# Nanobody mutations at the interface with a DUF4258 domain-containing protein

The target is a DUF4258 domain-containing protein from Eubacteriales.

Target sequence: MENDILQEITRITRENGFRLTGHARDQMTARKLNTSLVKDILLNPRRLIRVDCRENDTYYKIQGGRFNRKLAVVIKDKVIVVTVM

Starting nanobody, numbered sequentially along the chain: QVQLQESGGGLVQAGGSLRLSCAASGRTSSVAVYGWFRQAPGKEREFVAAVFVSLGNTYYADSVKGRFTISRDNAKNTVFLQMNSLKPEDTAVYYCAGASSVERYRRPEEYDYWGKGTQVTVSS

Computed backbone of the complex, before any changes:
Amino acid sequence: MENDILQEITRITRENGFRLTGHARDQMTARKLNTSLVKDILLNPRRLIRVDCRENDTYYKIQGGRFNRKLAVVIKDKVIVVTVM
Amino acid sequence: QVQLQESGGGLVQAGGSLRLSCAASGRTSSVAVYGWFRQAPGKEREFVAAVFVSLGNTYYADSVKGRFTISRDNAKNTVFLQMNSLKPEDTAVYYCAGASSVERYRRPEEYDYWGKGTQVTVSS
Repeated sequence: MENDILQEITRITRENGFRLTGHARDQMTARKLNTSLVKDILLNPRRLIRVDCRENDTYYKIQGGRFNRKLAVVIKDKVIVVTVM
Repeated sequence: QVQLQESGGGLVQAGGSLRLSCAASGRTSSVAVYGWFRQAPGKEREFVAAVFVSLGNTYYADSVKGRFTISRDNAKNTVFLQMNSLKPEDTAVYYCAGASSVERYRRPEEYDYWGKGTQVTVSS
């Protein structure tokens, strides 16, 4: 996948911020992960794994950061983290 | 269900231009990416260009970069391929395609919806 989608996700994160859904927070608690890990992935993405469109929402599965973990995000005015893997 | 219908193909002299249109109908809100592919006689269907719906990013095959432009209407139901500086090697049937989920947008196998194709013939 082309890296400019990743660059756009990073730009939106820097300009407008991100938030976590309740589901994403629960996953983070279960895995003992903090918000700095999520921010690291959003600002330092390495791979766009897939793009899924479901019922008007487009989901981006990305991988990156120092620990090479994966997120699923939806882009609105800000980046919405829906899954932490 | 998404239906795709191409138009705008035809015969054009080398160096000329054509604009292809792809009208999308049905559950278009489920489409993540639209693509243009082409197939010349005796060859496999090859990637030409793609546009991602949500963020609008566009991508091109190396052979068409700088000559072709993919775009979408702001009304969201039409995808275009502007083809400039056409060469005889661009002669092919051009297909519009759409996918709800994609890992490799350049691979035709990942696309769920296909138009019937429109012939483009570039004479020397």

All structures and outcomes are computed rather than measured, so each verdict on binding reflects how a predicted interface is rated.

(1) The first design combines p.Arg27Lys in CDR1 with p.Ser100Trp and p.Arg106His in CDR3. Neither arginine touches the target steadily, whereas Ser100 hydrogen-bonds, backbone to backbone, with target Cys53. The design scores far below the starting nanobody, which remains the current lead. No reliable binding mode emerges. A bulky tryptophan may crowd the backbone pairing, although its effect cannot be separated from the other two.

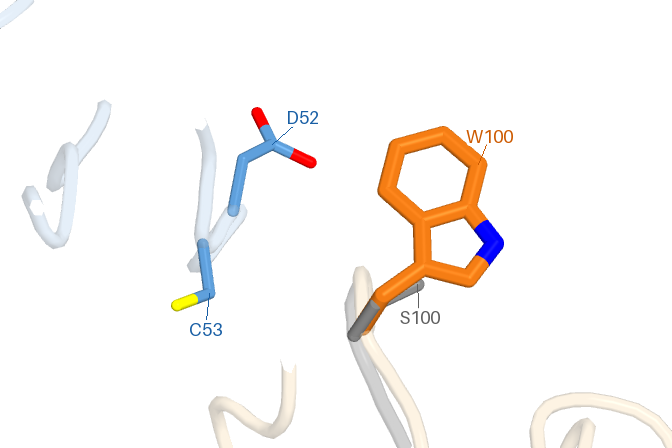
Close-up of p.Ser100Trp near target Asp52 and Cys53, with the old side chain gray, the new one orange and target residues blue. These views use one predicted model apiece and draw its polar contacts as dashes; the text counts only contacts that most of the models share.

(2) Next, p.Leu55Ile and p.Tyr59Leu in CDR2 accompany p.Ser100Asp. Leu55 rests against target Glu8, Tyr60 and Ile75; Tyr59 touches target Asp4 and Ile5, hydrogen-bonding to the former; Ser100 pairs with target Cys53. The predicted effect is strongly negative. The nanobody's placement becomes uncertain, perhaps because leucine lacks the tyrosine hydroxyl or because Asp100 brings negative charge near target Asp52.

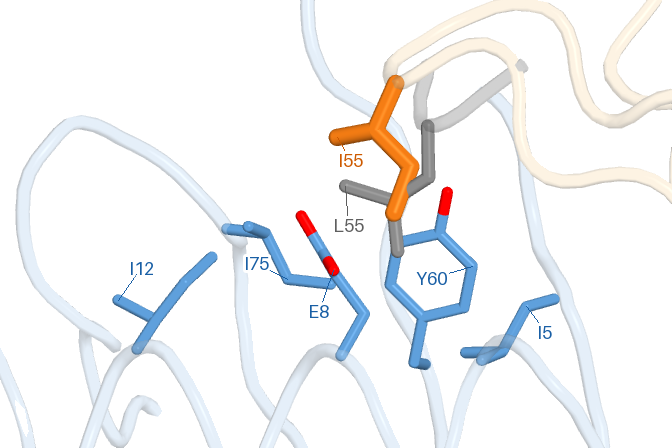
The p.Leu55Ile site with target Ile5, Glu8, Ile12, Tyr60 and Ile75.

(3) This design carries p.Ser30Arg and p.Ala32Ile in CDR1, with p.Phe52Tyr in CDR2. Ser30 only grazes target Cys53, Ala32 lies against it, and Phe52 contacts target Ile5 and Val51. The design scores above the current lead and replaces it. Arg30 now packs against target Cys53, and Ile32 spans target Val51, Cys53 and Thr58. Tyr52 keeps both earlier partners, while the nanobody's Tyr105 leaves target Met1. Fuller coverage of the target's strands plausibly explains the gain, though no single mutation can be credited.

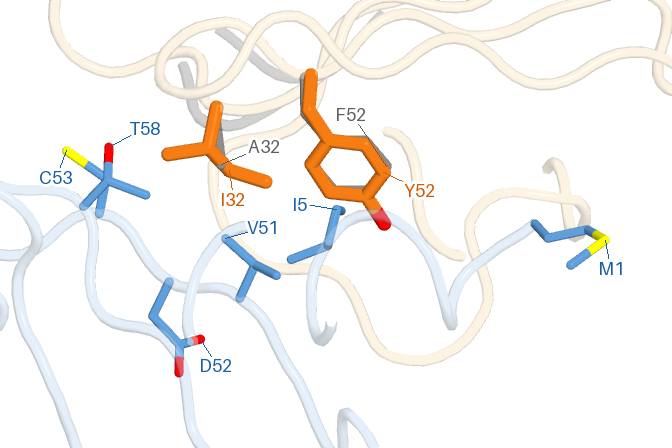
The mutations p.Ala32Ile and p.Phe52Tyr beside target Ile5, Val51, Cys53 and Thr58.

(4) The mutations p.Asn57Asp, p.Thr58Asp and p.Ser101Asn alter CDR2 and CDR3. Asn57 hydrogen-bonds to target Asp4 and touches Ile5 beside it, the nanobody's Thr58 has no stable partner, and Ser101 hydrogen-bonds to target Arg50 and Asp52. A large predicted loss follows, with no dependable model of the complex. The new carboxylates may repel target Asp4, and asparagine may be too long for the serine's hydrogen-bonding geometry.

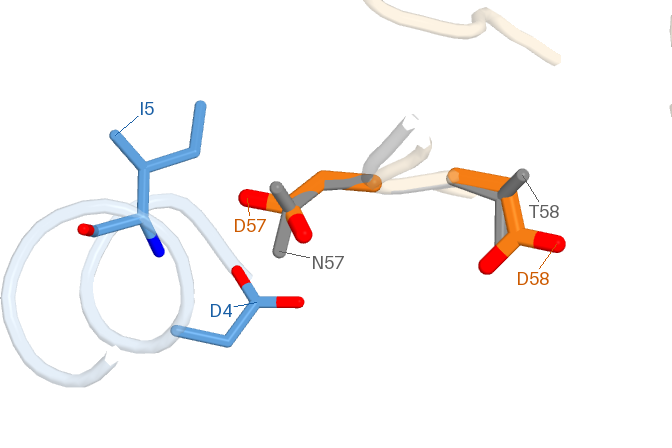
The mutations p.Asn57Asp and p.Thr58Asp, overlaid on the earlier pose, near target Asp4 and Ile5.

(5) A single mutation, p.Tyr59Asn, replaces a ring that in the current lead lies against target Glu2, Asp4 and Ile5 and hydrogen-bonds to Asp4. The design scores below that lead. Asn59 makes no lasting contact, and the nanobody also loses the Asn57 hydrogen bond to target Asp4 and the Tyr105 contact with target Glu2. Leu55 picks up target Ile5 and Ile75, but this does not compensate. Asparagine is probably too short to reach the target's N-terminal segment.

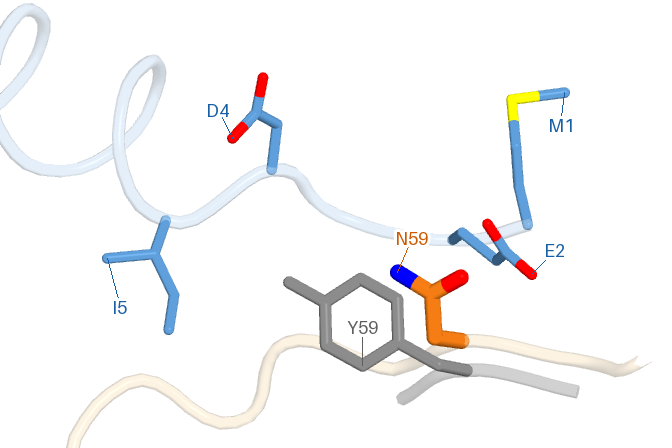
Close-up of p.Tyr59Asn with target Met1, Glu2, Asp4 and Ile5.

(6) Here p.Arg30Asn, p.Ile32Leu and p.Tyr105Lys are combined. Arg30 contacts target Cys53, Ile32 covers target Val51, Cys53 and Thr58, and Tyr105 touches target Glu2. The predicted effect is heavily negative, and no convincing pose is found. Leucine is hydrophobic like isoleucine but branches farther from the backbone, so shape may matter here, although the other mutations could equally be responsible.

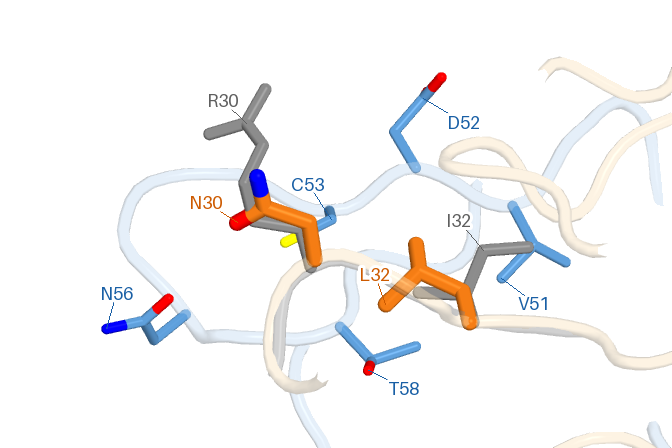
The mutations p.Ile32Leu and p.Arg30Asn, superimposed on the earlier pose, with target Val51, Cys53, Asn56 and Thr58.

(7) The CDR2 mutation p.Ser54Asp changes a residue whose only partner is target Thr58. It brings a large predicted gain, and the design becomes the current lead. Asp54 retains that contact and also packs against and hydrogen-bonds to target Tyr60, while the neighboring Leu55 gains target Ile75. The improvement belongs to this mutation alone, probably because the longer side chain places a good hydrogen-bond acceptor within reach of the tyrosine hydroxyl.

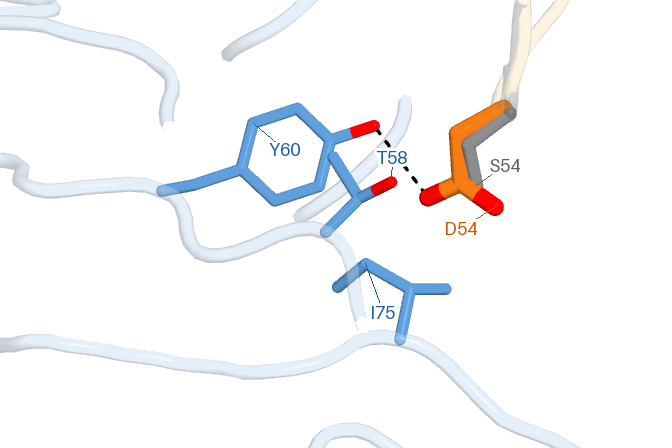
The p.Ser54Asp site facing target Thr58, Tyr60 and Ile75.

(8) The next design introduces p.Ile32Pro, p.Tyr52Leu and p.Tyr105Ile. Ile32 sits on target Val51, Cys53 and Thr58, Tyr52 on target Ile5 and Val51, and Tyr105 on target Met1. It scores far below the current lead. Its binding mode is unresolved, but proline may distort CDR1, and leucine may cover the hydrophobic patch less fully than an aromatic ring.

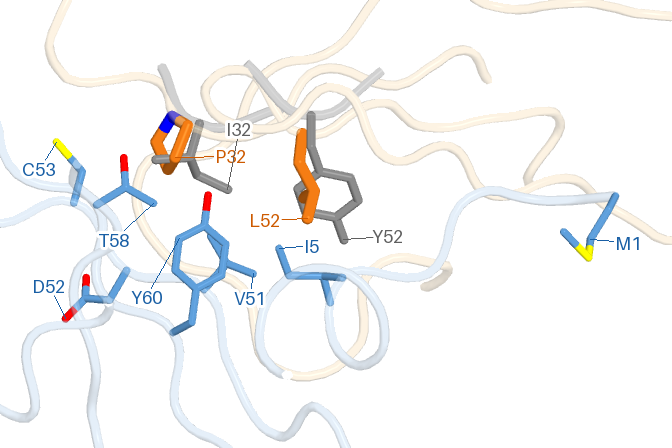
The mutations p.Ile32Pro and p.Tyr52Leu among target Ile5, Val51, Cys53, Thr58 and Tyr60.

(9) Three asparagines enter through p.Ser29Asn, p.Ile32Asn and p.Ser101Asn. Ser29 hydrogen-bonds to target Asn56, Ser101 does so to target Arg50 and Asp52, and Ile32 covers target Val51, Cys53 and Thr58. The predicted loss is large, and the complex cannot be modelled with confidence. A polar amide at position 32 likely suits that largely nonpolar surface poorly, and both serines' hydrogen bonds may be disturbed.

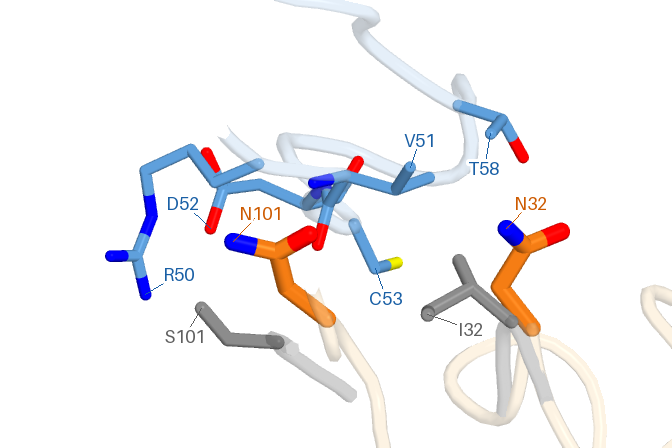
The mutations p.Ile32Asn and p.Ser101Asn, laid over the earlier pose, along target Arg50 to Cys53 and Thr58.

(10) The mutations p.Ser29Gln, p.Tyr52Gly and p.Val102Asp affect all three CDRs. Ser29 hydrogen-bonds to target Asn56, Tyr52 contacts target Ile5 and Val51, and the Val102 backbone pairs with that of target Val51. The predicted effect is sharply negative, with no well-defined pose. Glycine removes the ring and aspartate introduces a charge, either of which could weaken the hydrophobic surroundings of target Val51.

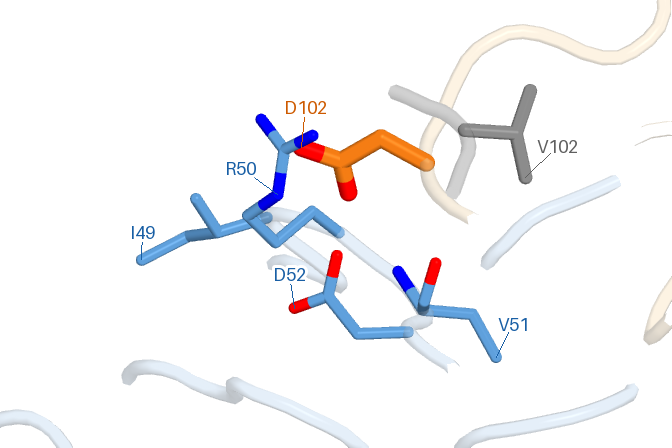
The mutation p.Val102Asp, overlaid on the earlier pose, beside target Ile49 to Asp52.

(11) This design combines p.Arg30Ser, p.Asp54Ala and p.Tyr105Ile. Arg30 touches target Cys53, Asp54 contacts target Thr58 and hydrogen-bonds to target Tyr60, and Tyr105 meets target Met1. It scores below the current lead. Ser30 only brushes target Cys53, Ala54 keeps just target Thr58, and Ile105 touches target Glu2. Leu55 and Tyr59 also lose target Ile75 and Ile5, respectively. Given design 7, the missing bond to target Tyr60 probably contributes.

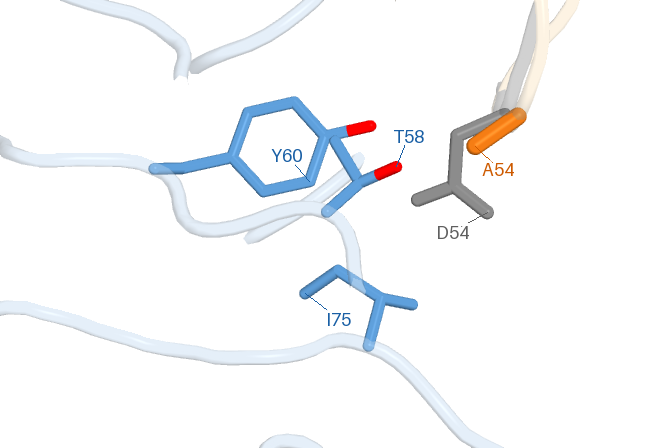
Close-up of p.Asp54Ala with target Thr58, Tyr60 and Ile75.

(12) Next come p.Tyr52Ile, p.Tyr59Arg and p.Ser101Thr. Tyr52 lies on target Ile5 and Val51; Tyr59 contacts target Met1, Asp4 and Ile5, with a hydrogen bond to the Met1 backbone; Ser101 bonds to target Arg50 and Asp52. The result is a large predicted loss, and the nanobody finds no clear position. Removing both rings may leave target Ile5 poorly covered, while threonine's extra methyl group could crowd position 101.

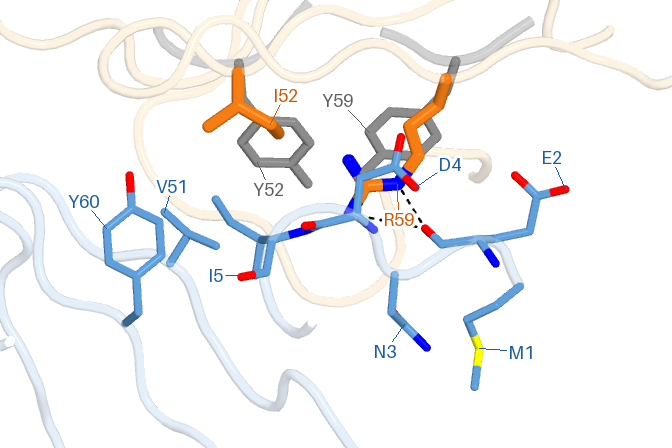
The mutations p.Tyr59Arg and p.Tyr52Ile near target Met1 to Ile5, Val51 and Tyr60.

(13) The design with p.Asn57Ser, p.Val102Leu and p.Tyr105Ser alters residues that respectively touch target Asp4 and Ile5, pair with the backbone of target Val51, and contact target Met1. It scores far below the current lead, without a trustworthy pose. Valine favors extended backbone conformations more than leucine does, so the strand pairing may suffer, but the cause is not isolated.

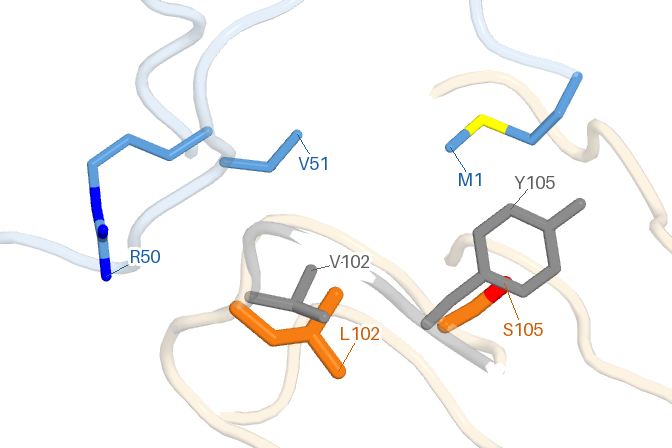
The mutations p.Tyr105Ser and p.Val102Leu, superimposed on the earlier pose, with target Met1, Arg50 and Val51.

(14) Here p.Ser29Leu accompanies p.Leu55Arg and p.Asn57Ile. Ser29 hydrogen-bonds to target Asn56, Leu55 contacts target Glu8, Tyr60 and Ile75, and Asn57 touches target Asp4 and Ile5. The predicted effect is negative. Leu29 merely grazes target Cys53 and Asn56. Arg55 keeps target Ile75 and forms a salt bridge with target Glu8, but loses target Tyr60 and approaches the like charge of target Arg11. Ile57 adds target Glu8, while Tyr59 stops packing against target Asp4 and Ile5. The lost contacts and the repulsion seem to outweigh the new salt bridge.

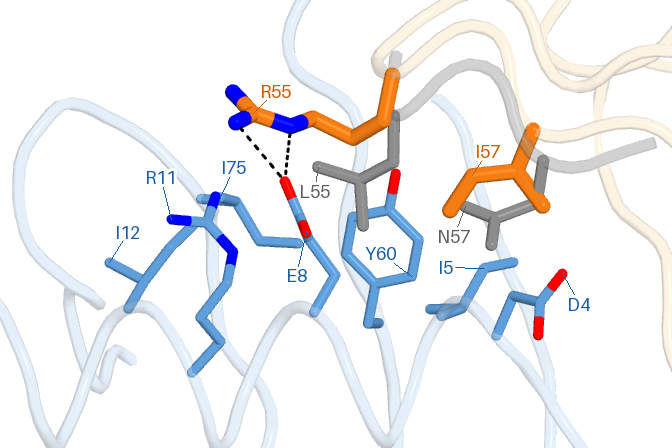
The mutations p.Leu55Arg and p.Asn57Ile with target Asp4, Ile5, Glu8, Arg11, Tyr60 and Ile75.

(15) The mutations p.Asn57Ser, p.Glu103Tyr and p.Tyr105Ile are made together. Asn57 touches target Asp4 and Ile5, Glu103 packs against target Arg50 and forms a salt bridge with it, and Tyr105 contacts target Met1. The predicted loss is large. Ser57 now meets target Asn3 and Ile5, Tyr103 shifts to target Ile49, and Ile105 has no steady partner. Leu55 gains target Ile5, but Tyr59 loses its packing there and on target Asp4. Looser contact around both target Asp4 and Arg50 may account for the decline.

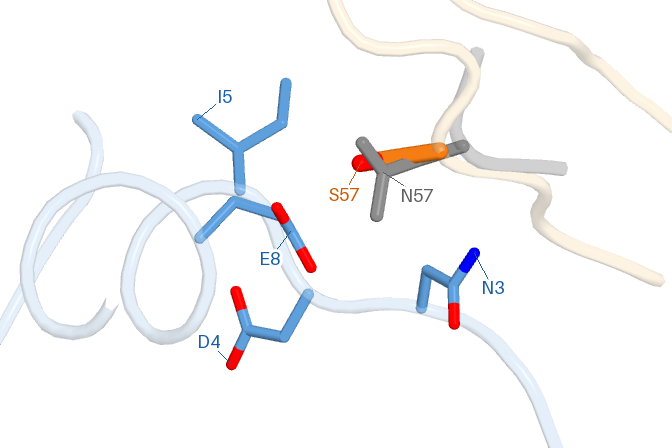
The p.Asn57Ser site beside target Asn3, Asp4, Ile5 and Glu8.

(16) The same positions receive p.Asn57Thr, p.Glu103Arg and p.Tyr105His, again replacing the partners of target Asp4 and Ile5, Arg50, and Met1, respectively. This design scores above the current lead and takes its place. Thr57 keeps both contacts, His105 makes no stable one, and Tyr59 trades packing against target Ile5 for a hydrogen bond to its backbone. Arg103 still packs against target Arg50, although like charges now sit close together. The contacts do not readily explain the gain, but they suggest that the salt bridge is dispensable.

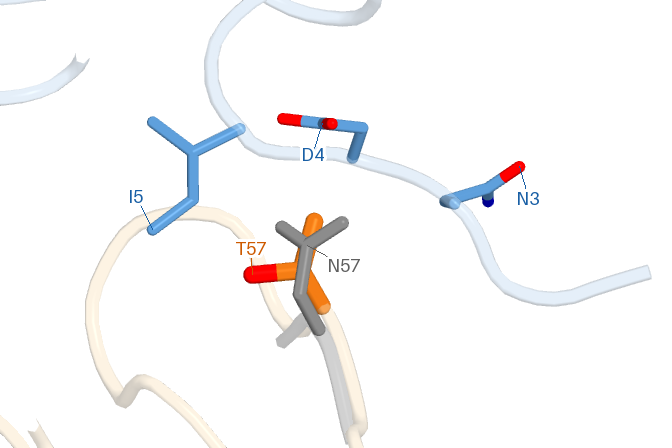
Close-up of p.Asn57Thr with target Asn3, Asp4 and Ile5.

(17) This design carries p.Tyr52Ile, p.Ser101Asn and p.Arg103Gly. Tyr52 contacts target Ile5 and Val51, Ser101 hydrogen-bonds to target Arg50 and Asp52, and Arg103 lies against target Arg50. The predicted effect is strongly negative, and no credible pose remains. Glycine may loosen CDR3, while the other two mutations could undo the packing and hydrogen bonds along the same target strand.

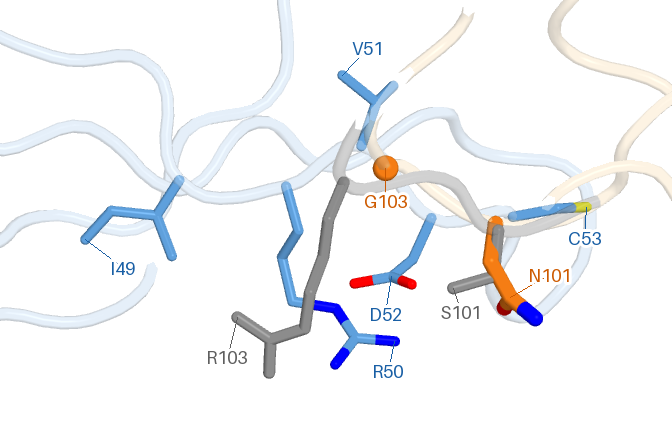
The mutations p.Arg103Gly and p.Ser101Asn, laid over the earlier pose, along target Ile49 to Cys53.

Design 16 is the best overall, scoring far above the starting nanobody with a confidently predicted interface. It carries p.Ser30Arg, p.Ala32Ile, p.Phe52Tyr, p.Ser54Asp, p.Asn57Thr, p.Glu103Arg and p.Tyr105His.

Final sequence: QVQLQESGGGLVQAGGSLRLSCAASGRTSRVIVYGWFRQAPGKEREFVAAVYVDLGTTYYADSVKGRFTISRDNAKNTVFLQMNSLKPEDTAVYYCAGASSVRRHRRPEEYDYWGKGTQVTVSS

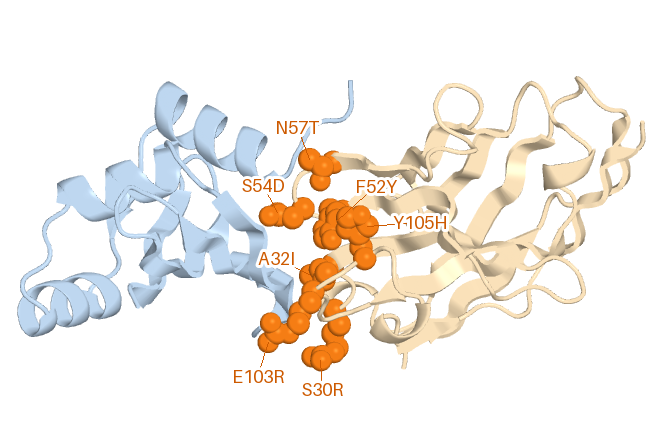
The whole final complex, with the target pale blue, the nanobody pale orange and side chains that differ from the start as orange spheres.

The predictions favor a binder that pairs with the target strand from Arg50 to Cys53 and covers the hydrophobic surface beside it. In CDR3, Ser100 and Val102 supply backbone hydrogen bonds, and the small hydroxyl side chain of Ser101 engages target Arg50 and Asp52. Position 103 accepts a long side chain of either charge against target Arg50, and position 105 needs no steady contact. In CDR1, the favored residues are a branched, hydrophobic Ile32 over target Val51, Cys53 and Thr58, a long Arg30 against target Cys53, and Ser29 bonded to target Asn56.

In CDR2, the clearest preferences come from single mutations: aspartate at 54 to hydrogen-bond with target Tyr60, and tyrosine over asparagine at 59 to reach the target's N-terminal segment. An aromatic ring at 52 covers target Ile5 and Val51, Leu55 meets target Tyr60 and Ile75, and Thr57 fits against target Asp4 and Ile5. The predictions argue against removing the ring at 52, replacing any of residues 100 to 102, or adding negative charge near target Asp4 or positive charge near target Arg11, although each of these cautions rests on designs with several mutations.